# Antibody substitutions against a polymerase nucleotidyl transferase domain

The target is a polymerase nucleotidyl transferase domain-containing protein from the TACK group.

Target sequence: MTSSITVESVILFDSYARNQHGEWSDIDVLVISDKFENMNILERFRLMMEYKVGKIQAFAYTYRELVSMVKKGNPLALSALIEGKPLFLSSRVKRLIERAKQNYYRIGRTWHSK

Starting antibody Fv: VH: QVQLQESGAEVMKPGASVKISCKATGYSFTSDYYEWVKQRPGHGLEWIGEILPFLGSTYYNEKFKGKATFTADTSSNTAYMQLSSLTSEDSAVYYCARLGPDFLYWGQGTTLTVSS VL: DIELTQSPATLSVTPGDSVSLSCRASQSVDNYLHWYQQKSHESPRLLIKYASTLHSGIPSRFSGSGSGTDFTLSINSVETEDFGMYFCQQLYSLPITFGGGTKLEIK

Computed backbone of the complex, before any changes:
Amino acid sequence: MTSSITVESVILFDSYARNQHGEWSDIDVLVISDKFENMNILERFRLMMEYKVGKIQAFAYTYRELVSMVKKGNPLALSALIEGKPLFLSSRVKRLIERAKQNYYRIGRTWHSK
Amino acid sequence: QVQLQESGAEVMKPGASVKISCKATGYSFTSDYYEWVKQRPGHGLEWIGEILPFLGSTYYNEKFKGKATFTADTSSNTAYMQLSSLTSEDSAVYYCARLGPDFLYWGQGTTLTVSS
Amino acid sequence: DIELTQSPATLSVTPGDSVSLSCRASQSVDNYLHWYQQKSHESPRLLIKYASTLHSGIPSRFSGSGSGTDFTLSINSVETEDFGMYFCQQLYSLPITFGGGTKLEIK
Repeated sequence: MTSSITVESVILFDSYARNQHGEWSDIDVLVISDKFENMNILERFRLMMEYKVGKIQAFAYTYRELVSMVKKGNPLALSALIEGKPLFLSSRVKRLIERAKQNYYRIGRTWHSK
Repeated sequence: QVQLQESGAEVMKPGASVKISCKATGYSFTSDYYEWVKQRPGHGLEWIGEILPFLGSTYYNEKFKGKATFTADTSSNTAYMQLSSLTSEDSAVYYCARLGPDFLYWGQGTTLTVSS
Repeated sequence: DIELTQSPATLSVTPGDSVSLSCRASQSVDNYLHWYQQKSHESPRLLIKYASTLHSGIPSRFSGSGSGTDFTLSINSVETEDFGMYFCQQLYSLPITFGGGTKLEIK
């Protein structure tokens, strides 16, 4: 995810989501970049497919979208931010991780507000 | 680019309260962190705290708890800091700043003078 | 709180000299260390982000180095517009903290 677009943060995680073939992904990656602002979901998916390696699934969002997902308790965002392994973090995404950890916890497969 | 416009200079008496505004233009207000910083001659820069309007969350430096209160008005894209129980030690330039991906985007500063 | 200690407090130099400014953190901030310039009656201006990345529009005579606890801002061949205050700032953890500053002044 390094040569074609400027990325703000990259986080490895387990989303517990199945791929299109009904198989569980071994590794998921969250990619944050404001360069996605002018891309619809399909355009982002096609771009991420160009960088797919093995069973890695990439999820592309802007920072503003990520903040909104945290407010709404989106499981993909919370799994990435709270349980993921960051590869690179901007300062504001690092801060958002801290806020997500303060406000949510998991029981089983379900995220709950604190 | 993002621009932050703070309210004008204030002269206040000890014991009063003051509310400093920070209006954002050219970018979405609610999803960014807004930082507040105090600068006195000879004392450098001190972080007061921050607000993230979209989550409704605030964080205060322990040194400023009880002194500063943050609010935001998303309809006007404006963050506010209220300073209470003013003393001469509150005389300073107060900056608001937006946390971007890489660094802070600073307002022009608001000079507060507390005269006794 | 992470304390940032800047040295020296003042550097007196002649235009054309090269200088280095030090910032030491009381604990590791990885590379979440930024350098700002502040001239009288102005807000801070970003020079270097993430310890070593030159901000867009900043002259290449500015450079930064270091990681963890020890950081350096270097100015190669100081120009007259470079005189002013220089601050380091960490964004690693709350509270955000700043160094006490180094004043760069004409000899």

Every structure and binding outcome described here is computed, not measured.

## CDR-H2 and CDR-L3 beside the target's lysines

The first variant changes H:Leu55 to Val. (H: and L: mark the antibody's heavy and light chains, target residues have no prefix, and each chain is numbered sequentially.) The leucine, in CDR-H2, rests against Lys71 on a target helix. The substitution is predicted to be very harmful, and the start remains the working design. The complex cannot be modelled reliably, so any reason is tentative, but the shorter, β-branched valine may fail to reach the lysine's hydrocarbon stem.

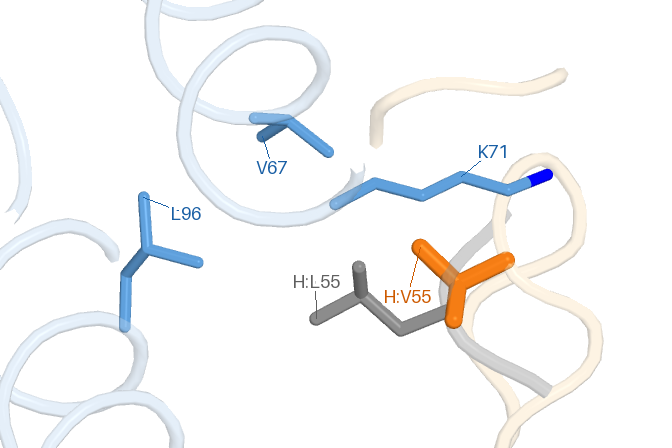
H:Leu55 to Val near Val67, Lys71 and Leu96, with the old side chain gray, the new one orange and target residues blue. Only one of the repeated predictions is pictured each time, with dashes for its possible hydrogen bonds; the description keeps to bonds found in a majority of the models.

Next comes L:Tyr92 to Asn in CDR-L3, where the tyrosine lies along Lys94 and hydrogen bonds to it through the antibody backbone. Predicted affinity holds steady, and the tyrosine stays. Asparagine only grazes Lys94, which suggests that this contact contributes less than its appearance implies.

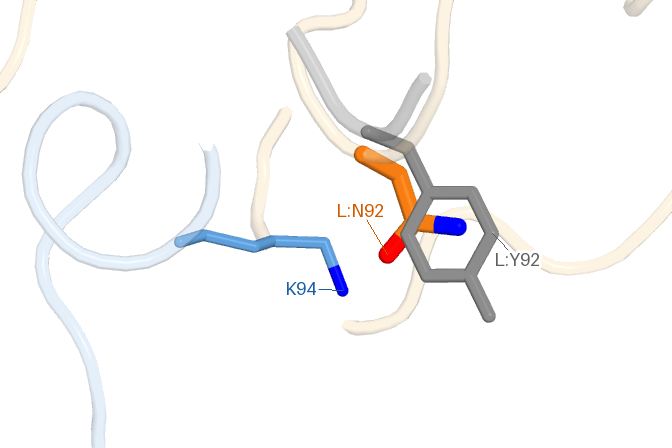
L:Tyr92 to Asn beside Lys94.

## CDR-H1 and CDR-H3 facing the arginines

A variant in CDR-H1 combines H:Tyr27 to Arg with H:Ser31 to Asp. The tyrosine brushes Asp34 and Arg92, while the serine contacts Arg64 and makes a backbone hydrogen bond to Tyr63. Together they are predicted to be deleterious, and neither is kept.

H:Asp31 preserves the serine's contacts and adds a salt bridge to Arg64, but H:Arg27 brings positive charge close to Arg92. Repulsion is a plausible cause, although a similar close approach between H:Arg98 and Arg92 disappears, and the two substitutions cannot be judged separately.

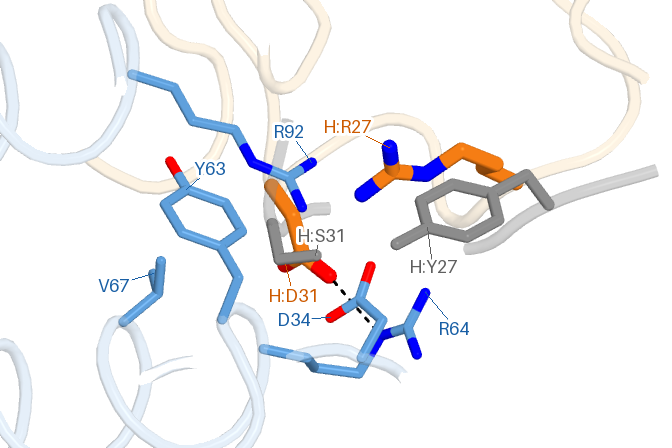
H:Ser31 to Asp and H:Tyr27 to Arg, with Asp34, Tyr63, Arg64, Val67 and Arg92.

H:Tyr33 to Phe removes the hydroxyl from a CDR-H1 ring that sits against Arg95 and Arg99. Predicted affinity rises, and this variant becomes the working design. The phenylalanine keeps both arginine contacts and also reaches Leu96. A wholly nonpolar ring probably settles better among the leucine and the arginine stems, with no hydroxyl to strip of water.

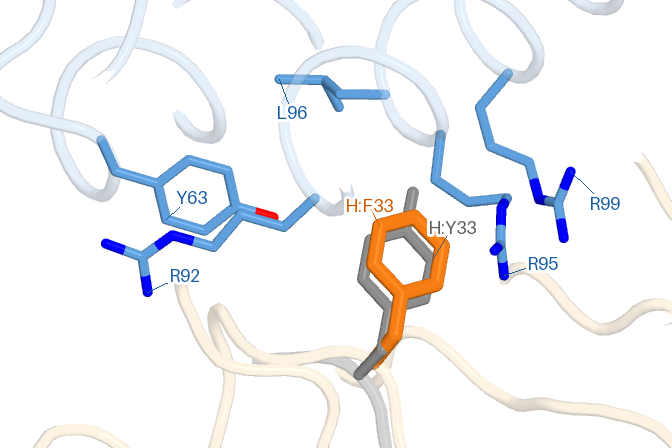
H:Tyr33 to Phe among Tyr63, Arg92, Arg95, Leu96 and Arg99.

In CDR-H3, H:Gly100 to Glu adds an acid at a position that only skims Arg92. The change is predicted to be neutral and is set aside. The glutamate makes just marginal contact with Arg92, and the salt bridge from H:Asp32 to that arginine is lost. Placing opposite charges near each other does not ensure that they pair.

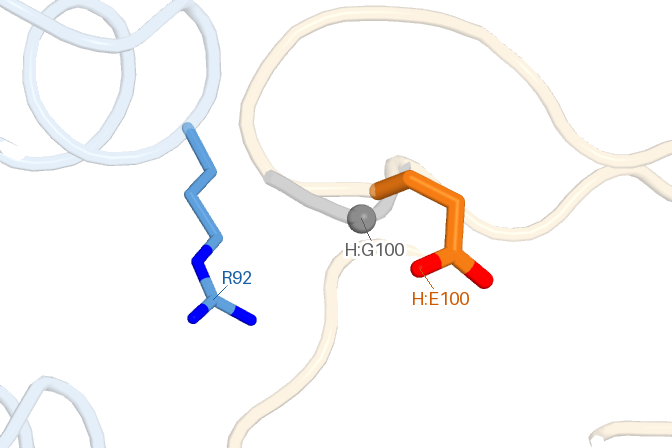
H:Gly100 to Glu near Arg92.

## CDR-H2 along the target helices

The next variant pairs H:Leu55 to Phe with H:Tyr59 to His. In the working design the leucine meets Val70 and Lys71, and the tyrosine lightly touches Arg99 and Gln102. The pair is predicted to be harmless but brings no gain, so it is not adopted.

H:Phe55 covers the same residues as leucine, while H:His59 leans on Arg99 and hydrogen bonds to both Arg99 and Gln102. Those bonds may merely replace bonds to water. Taken with the valine result, this suggests that position 55 needs a nonpolar side chain with enough reach.

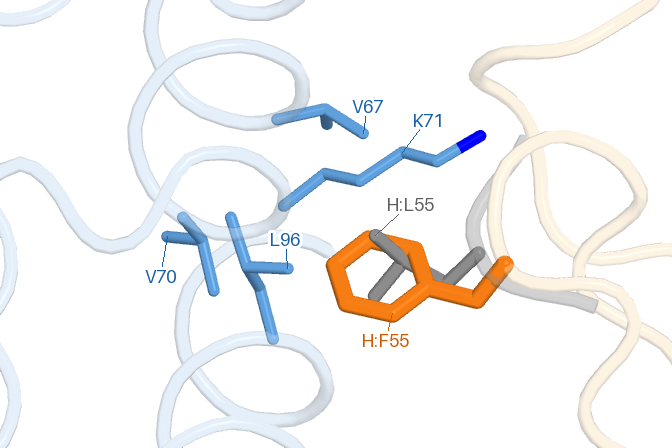
H:Leu55 to Phe with Val67, Val70, Lys71 and Leu96.

## The loops around Ser91 and Arg92

H:Asp32 to Arg is tried together with L:Leu91 to Glu. The aspartate forms a salt bridge with Arg92, and the CDR-L3 leucine sits against Ser91. Predicted affinity falls sharply, and both are discarded. No dependable structure emerges to show why. Reversing the charge opposite Arg92 could create repulsion, and the glutamate could bury a charge where a nonpolar group used to fit. Either or both may be responsible.

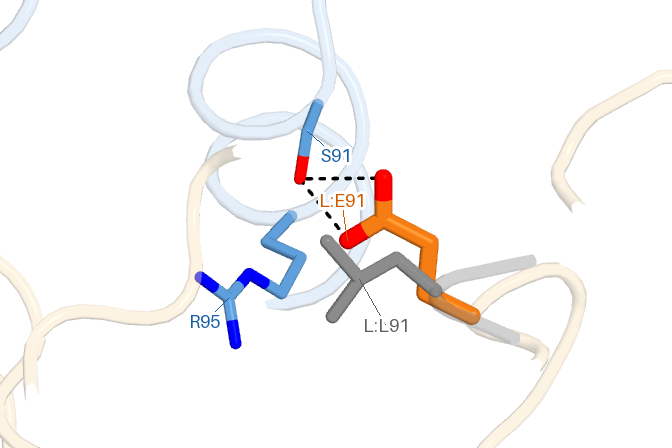
L:Leu91 to Glu near Ser91 and Arg95.

Another variant makes H:Phe33 to Val and H:Leu99 to Tyr. The phenylalanine contacts Arg95, Leu96 and Arg99, and the CDR-H3 leucine contacts Ser91, Arg92 and Arg95. This combination is predicted to be strongly deleterious, leaving the working design as it was.

Valine makes only glancing contact with Tyr63 and Arg99. The tyrosine keeps Arg92 and Arg95 but loses Ser91, and H:Ser31 no longer hydrogen bonds to Tyr63. Losing the ring at position 33 probably leaves a gap against the helix, though the bulkier residue at 99 may share the blame.

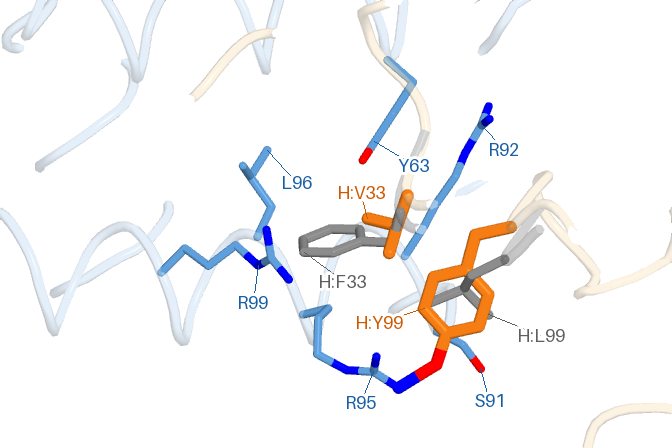
H:Leu99 to Tyr and H:Phe33 to Val, with Tyr63, Ser91, Arg92, Arg95, Leu96 and Arg99.

H:Asp32 to Trp, on its own, replaces the salt-bridge partner of Arg92 with a large uncharged ring. It is predicted to be harmful, so the aspartate stays. Tryptophan scarcely meets Arg92, and neighboring H:Ser31 loses contact with Arg64. Both replacements tried here are consistent with a preference for a small acid, although bulk may matter as much as charge.

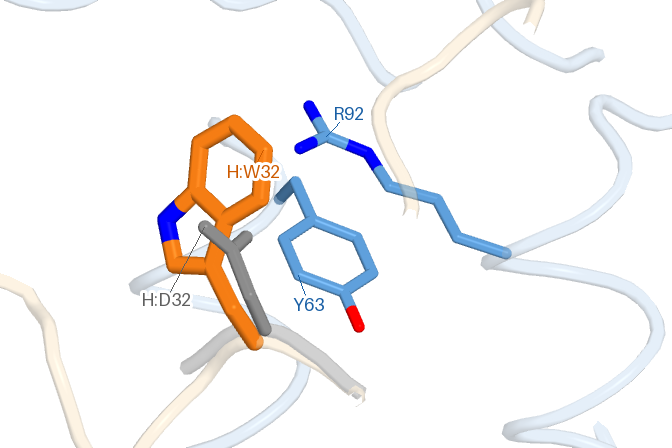
H:Asp32 to Trp beside Tyr63 and Arg92.

## CDR-H3 near the target's strands

H:Pro101 to Tyr comes with H:Leu104 to His. The proline touches Arg92 and the strand residue Glu8, whereas the leucine has no consistent target contact. The pair is predicted to be beneficial, and both substitutions enter the working design.

H:Tyr101 spreads across Thr6, Glu8 and Ser90, while H:His104 stays clear of the target. Other contacts shift too. H:Phe33 trades Leu96 for Arg92, L:Tyr32 closes against Leu89 and Ser91, H:Arg98 is no longer close to Arg92, and H:Ser31 loses its bond to Tyr63. A broad ring with a polar tip plausibly suits this polar patch, but an indirect effect of the histidine on the loop cannot be excluded.

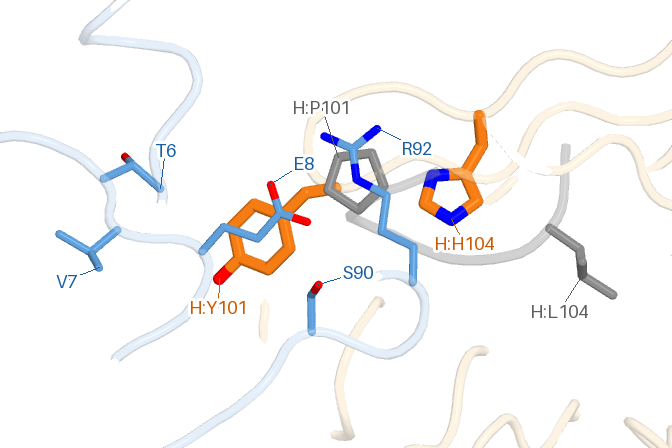
H:Pro101 to Tyr and H:Leu104 to His, with Thr6, Val7, Glu8, Ser90 and Arg92.

H:Gly100 to Glu is now tried in this altered loop, where the glycine still only skims Arg92. This time predicted affinity falls, and glycine is retained. The glutamate does form a salt bridge with Arg92, but H:Ser57 loses contact with Arg99 and L:Tyr50 with Ser90. Fitting the side chain in may displace the antibody or strain the loop. Glutamate offers no predicted benefit in either setting, and its effect depends on the surrounding sequence.

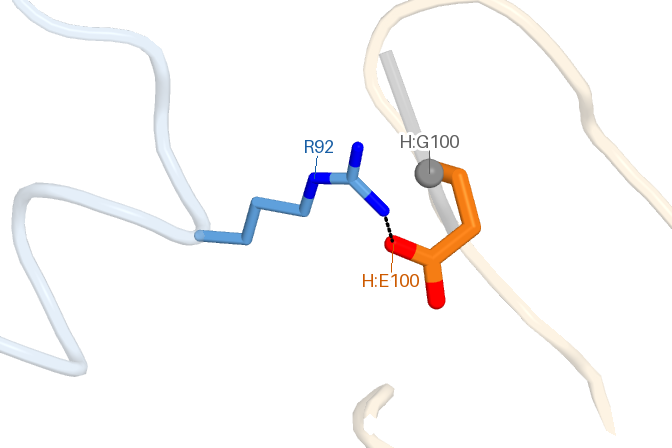
H:Gly100 to Glu and the target's Arg92.

## The edge of CDR-H1 near Arg64

H:Phe29 to Asp alters a residue with no lasting target contact. The substitution is predicted to be neutral and is not carried forward. The aspartate now lies against Arg64, H:Ser31 reaches Val67, and H:Asp32 fits more closely against Tyr63 and Arg92. These added contacts do not explain why the prediction stays level.

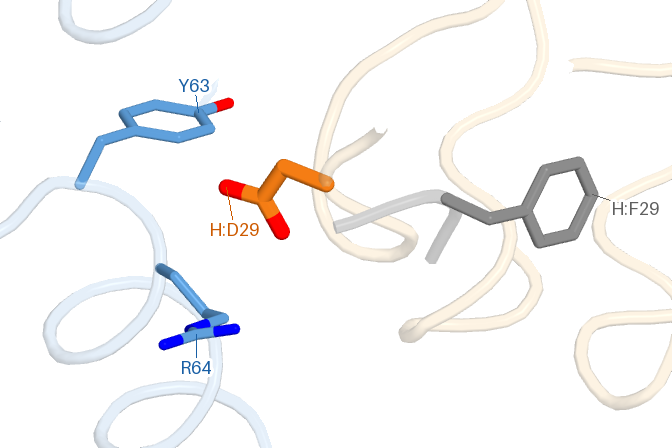
H:Phe29 to Asp near Tyr63 and Arg64, with the old antibody laid onto the new pose.

Next door, H:Ser28 to Lys lengthens a side chain that just brushes Arg64. Predicted affinity is essentially unchanged, and the serine remains. Lysine grazes Glu37 and Arg64 without forming a salt bridge, while H:Ser57 loses its Arg99 contact. This position probably has enough room for the charge to stay in water.

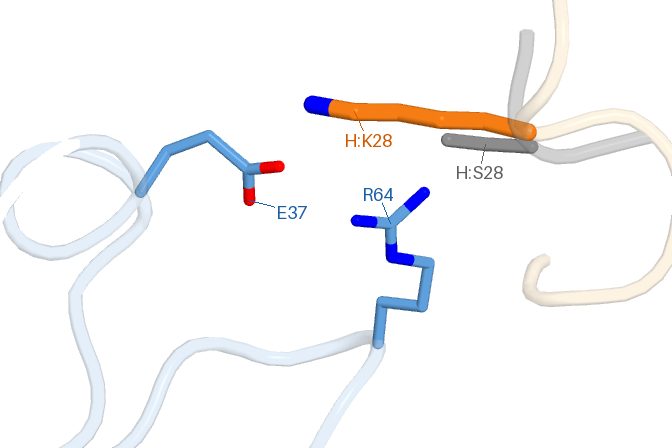
H:Ser28 to Lys near Glu37 and Arg64.

## The aromatic residues of CDR-L2 and CDR-H2

L:Tyr50 to Leu replaces a CDR-L2 residue that rests on Ser90 and hydrogen bonds to the backbone of Ser91. The variant is predicted to be severely harmful and is dropped. Leucine makes no steady contact with the target, and the losses extend to the heavy chain: H:Phe33 with Arg92, H:Glu50 in its close fit against Arg95, and H:Ser57 with Arg99. The tyrosine probably helps position the whole antibody, using a reach and a hydroxyl that leucine lacks.

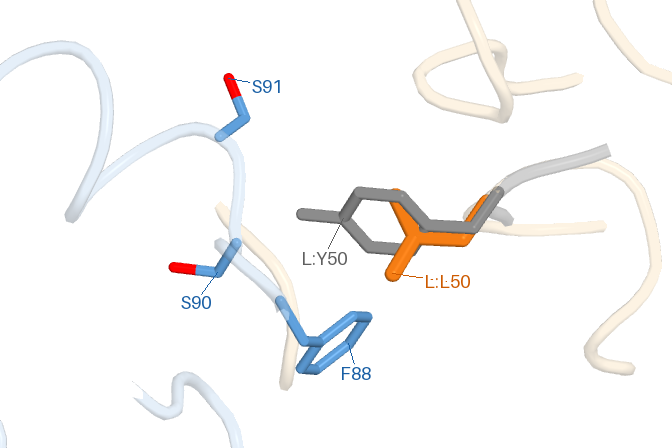
L:Tyr50 to Leu beside Phe88, Ser90 and Ser91.

H:Phe54 to Ala removes a CDR-H2 ring that covers Val67, Ser68 and Lys71, at a position whose backbone also hydrogen bonds to Lys71. The substitution is predicted to be helpful and joins the working design.

Alanine has only faint contact with Val67 and Lys71. Elsewhere, H:Ser28 settles against Arg64 and L:Tyr32 loosens its fit against Leu89. The contacts alone do not account for the gain. The ring may have crowded the helix, so that removing it lets the other loops sit more comfortably.

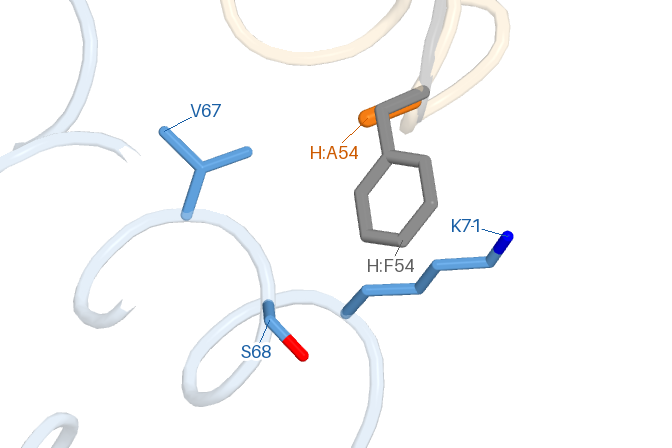
H:Phe54 to Ala with Val67, Ser68 and Lys71.

## The resulting interface

The best design overall carries H:Tyr33 to Phe, H:Phe54 to Ala, H:Pro101 to Tyr and H:Leu104 to His. It is predicted to bind far better than the start, and its interface is modelled with confidence.

Final antibody Fv: VH: QVQLQESGAEVMKPGASVKISCKATGYSFTSDFYEWVKQRPGHGLEWIGEILPALGSTYYNEKFKGKATFTADTSSNTAYMQLSSLTSEDSAVYYCARLGYDFHYWGQGTTLTVSS VL: DIELTQSPATLSVTPGDSVSLSCRASQSVDNYLHWYQQKSHESPRLLIKYASTLHSGIPSRFSGSGSGTDFTLSINSVETEDFGMYFCQQLYSLPITFGGGTKLEIK

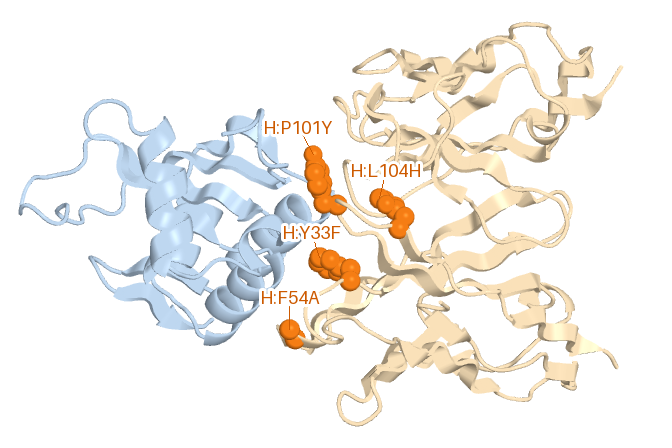
The whole final complex, with the target pale blue, the antibody pale orange and the side chains that differ from the start as orange spheres.

## What this target wants from a binder

The predictions favor acids and a nonpolar ring against the helix bearing Arg92, Arg95 and Arg99. H:Asp32 pairs with Arg92, H:Glu35 with Arg95, and H:Glu50 with Arg95 and Arg99, though the two glutamates are never varied. H:Phe33 lies against these arginines and is preferred to tyrosine.

Beside that helix, the predictions favor tyrosines. L:Tyr50 bonds to the Ser91 backbone, the untested L:Tyr32 bonds to the Leu89 backbone, and H:Tyr101, introduced with H:His104, covers Thr6, Glu8, Phe88 and Ser90. Near Val70 and Lys71, they favor a small residue at H:54 next to a long nonpolar one at H:55. H:28, H:29 and L:92 appear tolerant of the substitutions tried.

The predictions argue against shortening H:55 to valine, removing the L:50 tyrosine, putting bulk in place of H:Asp32 or adding glutamate at H:100. Paired substitutions also suggest caution about new positive charge near Arg92, an acid at L:91 and losing the ring at H:33. An added salt bridge or hydrogen bond does not by itself raise predicted affinity, so each substitution is best judged by its effect on the whole interface.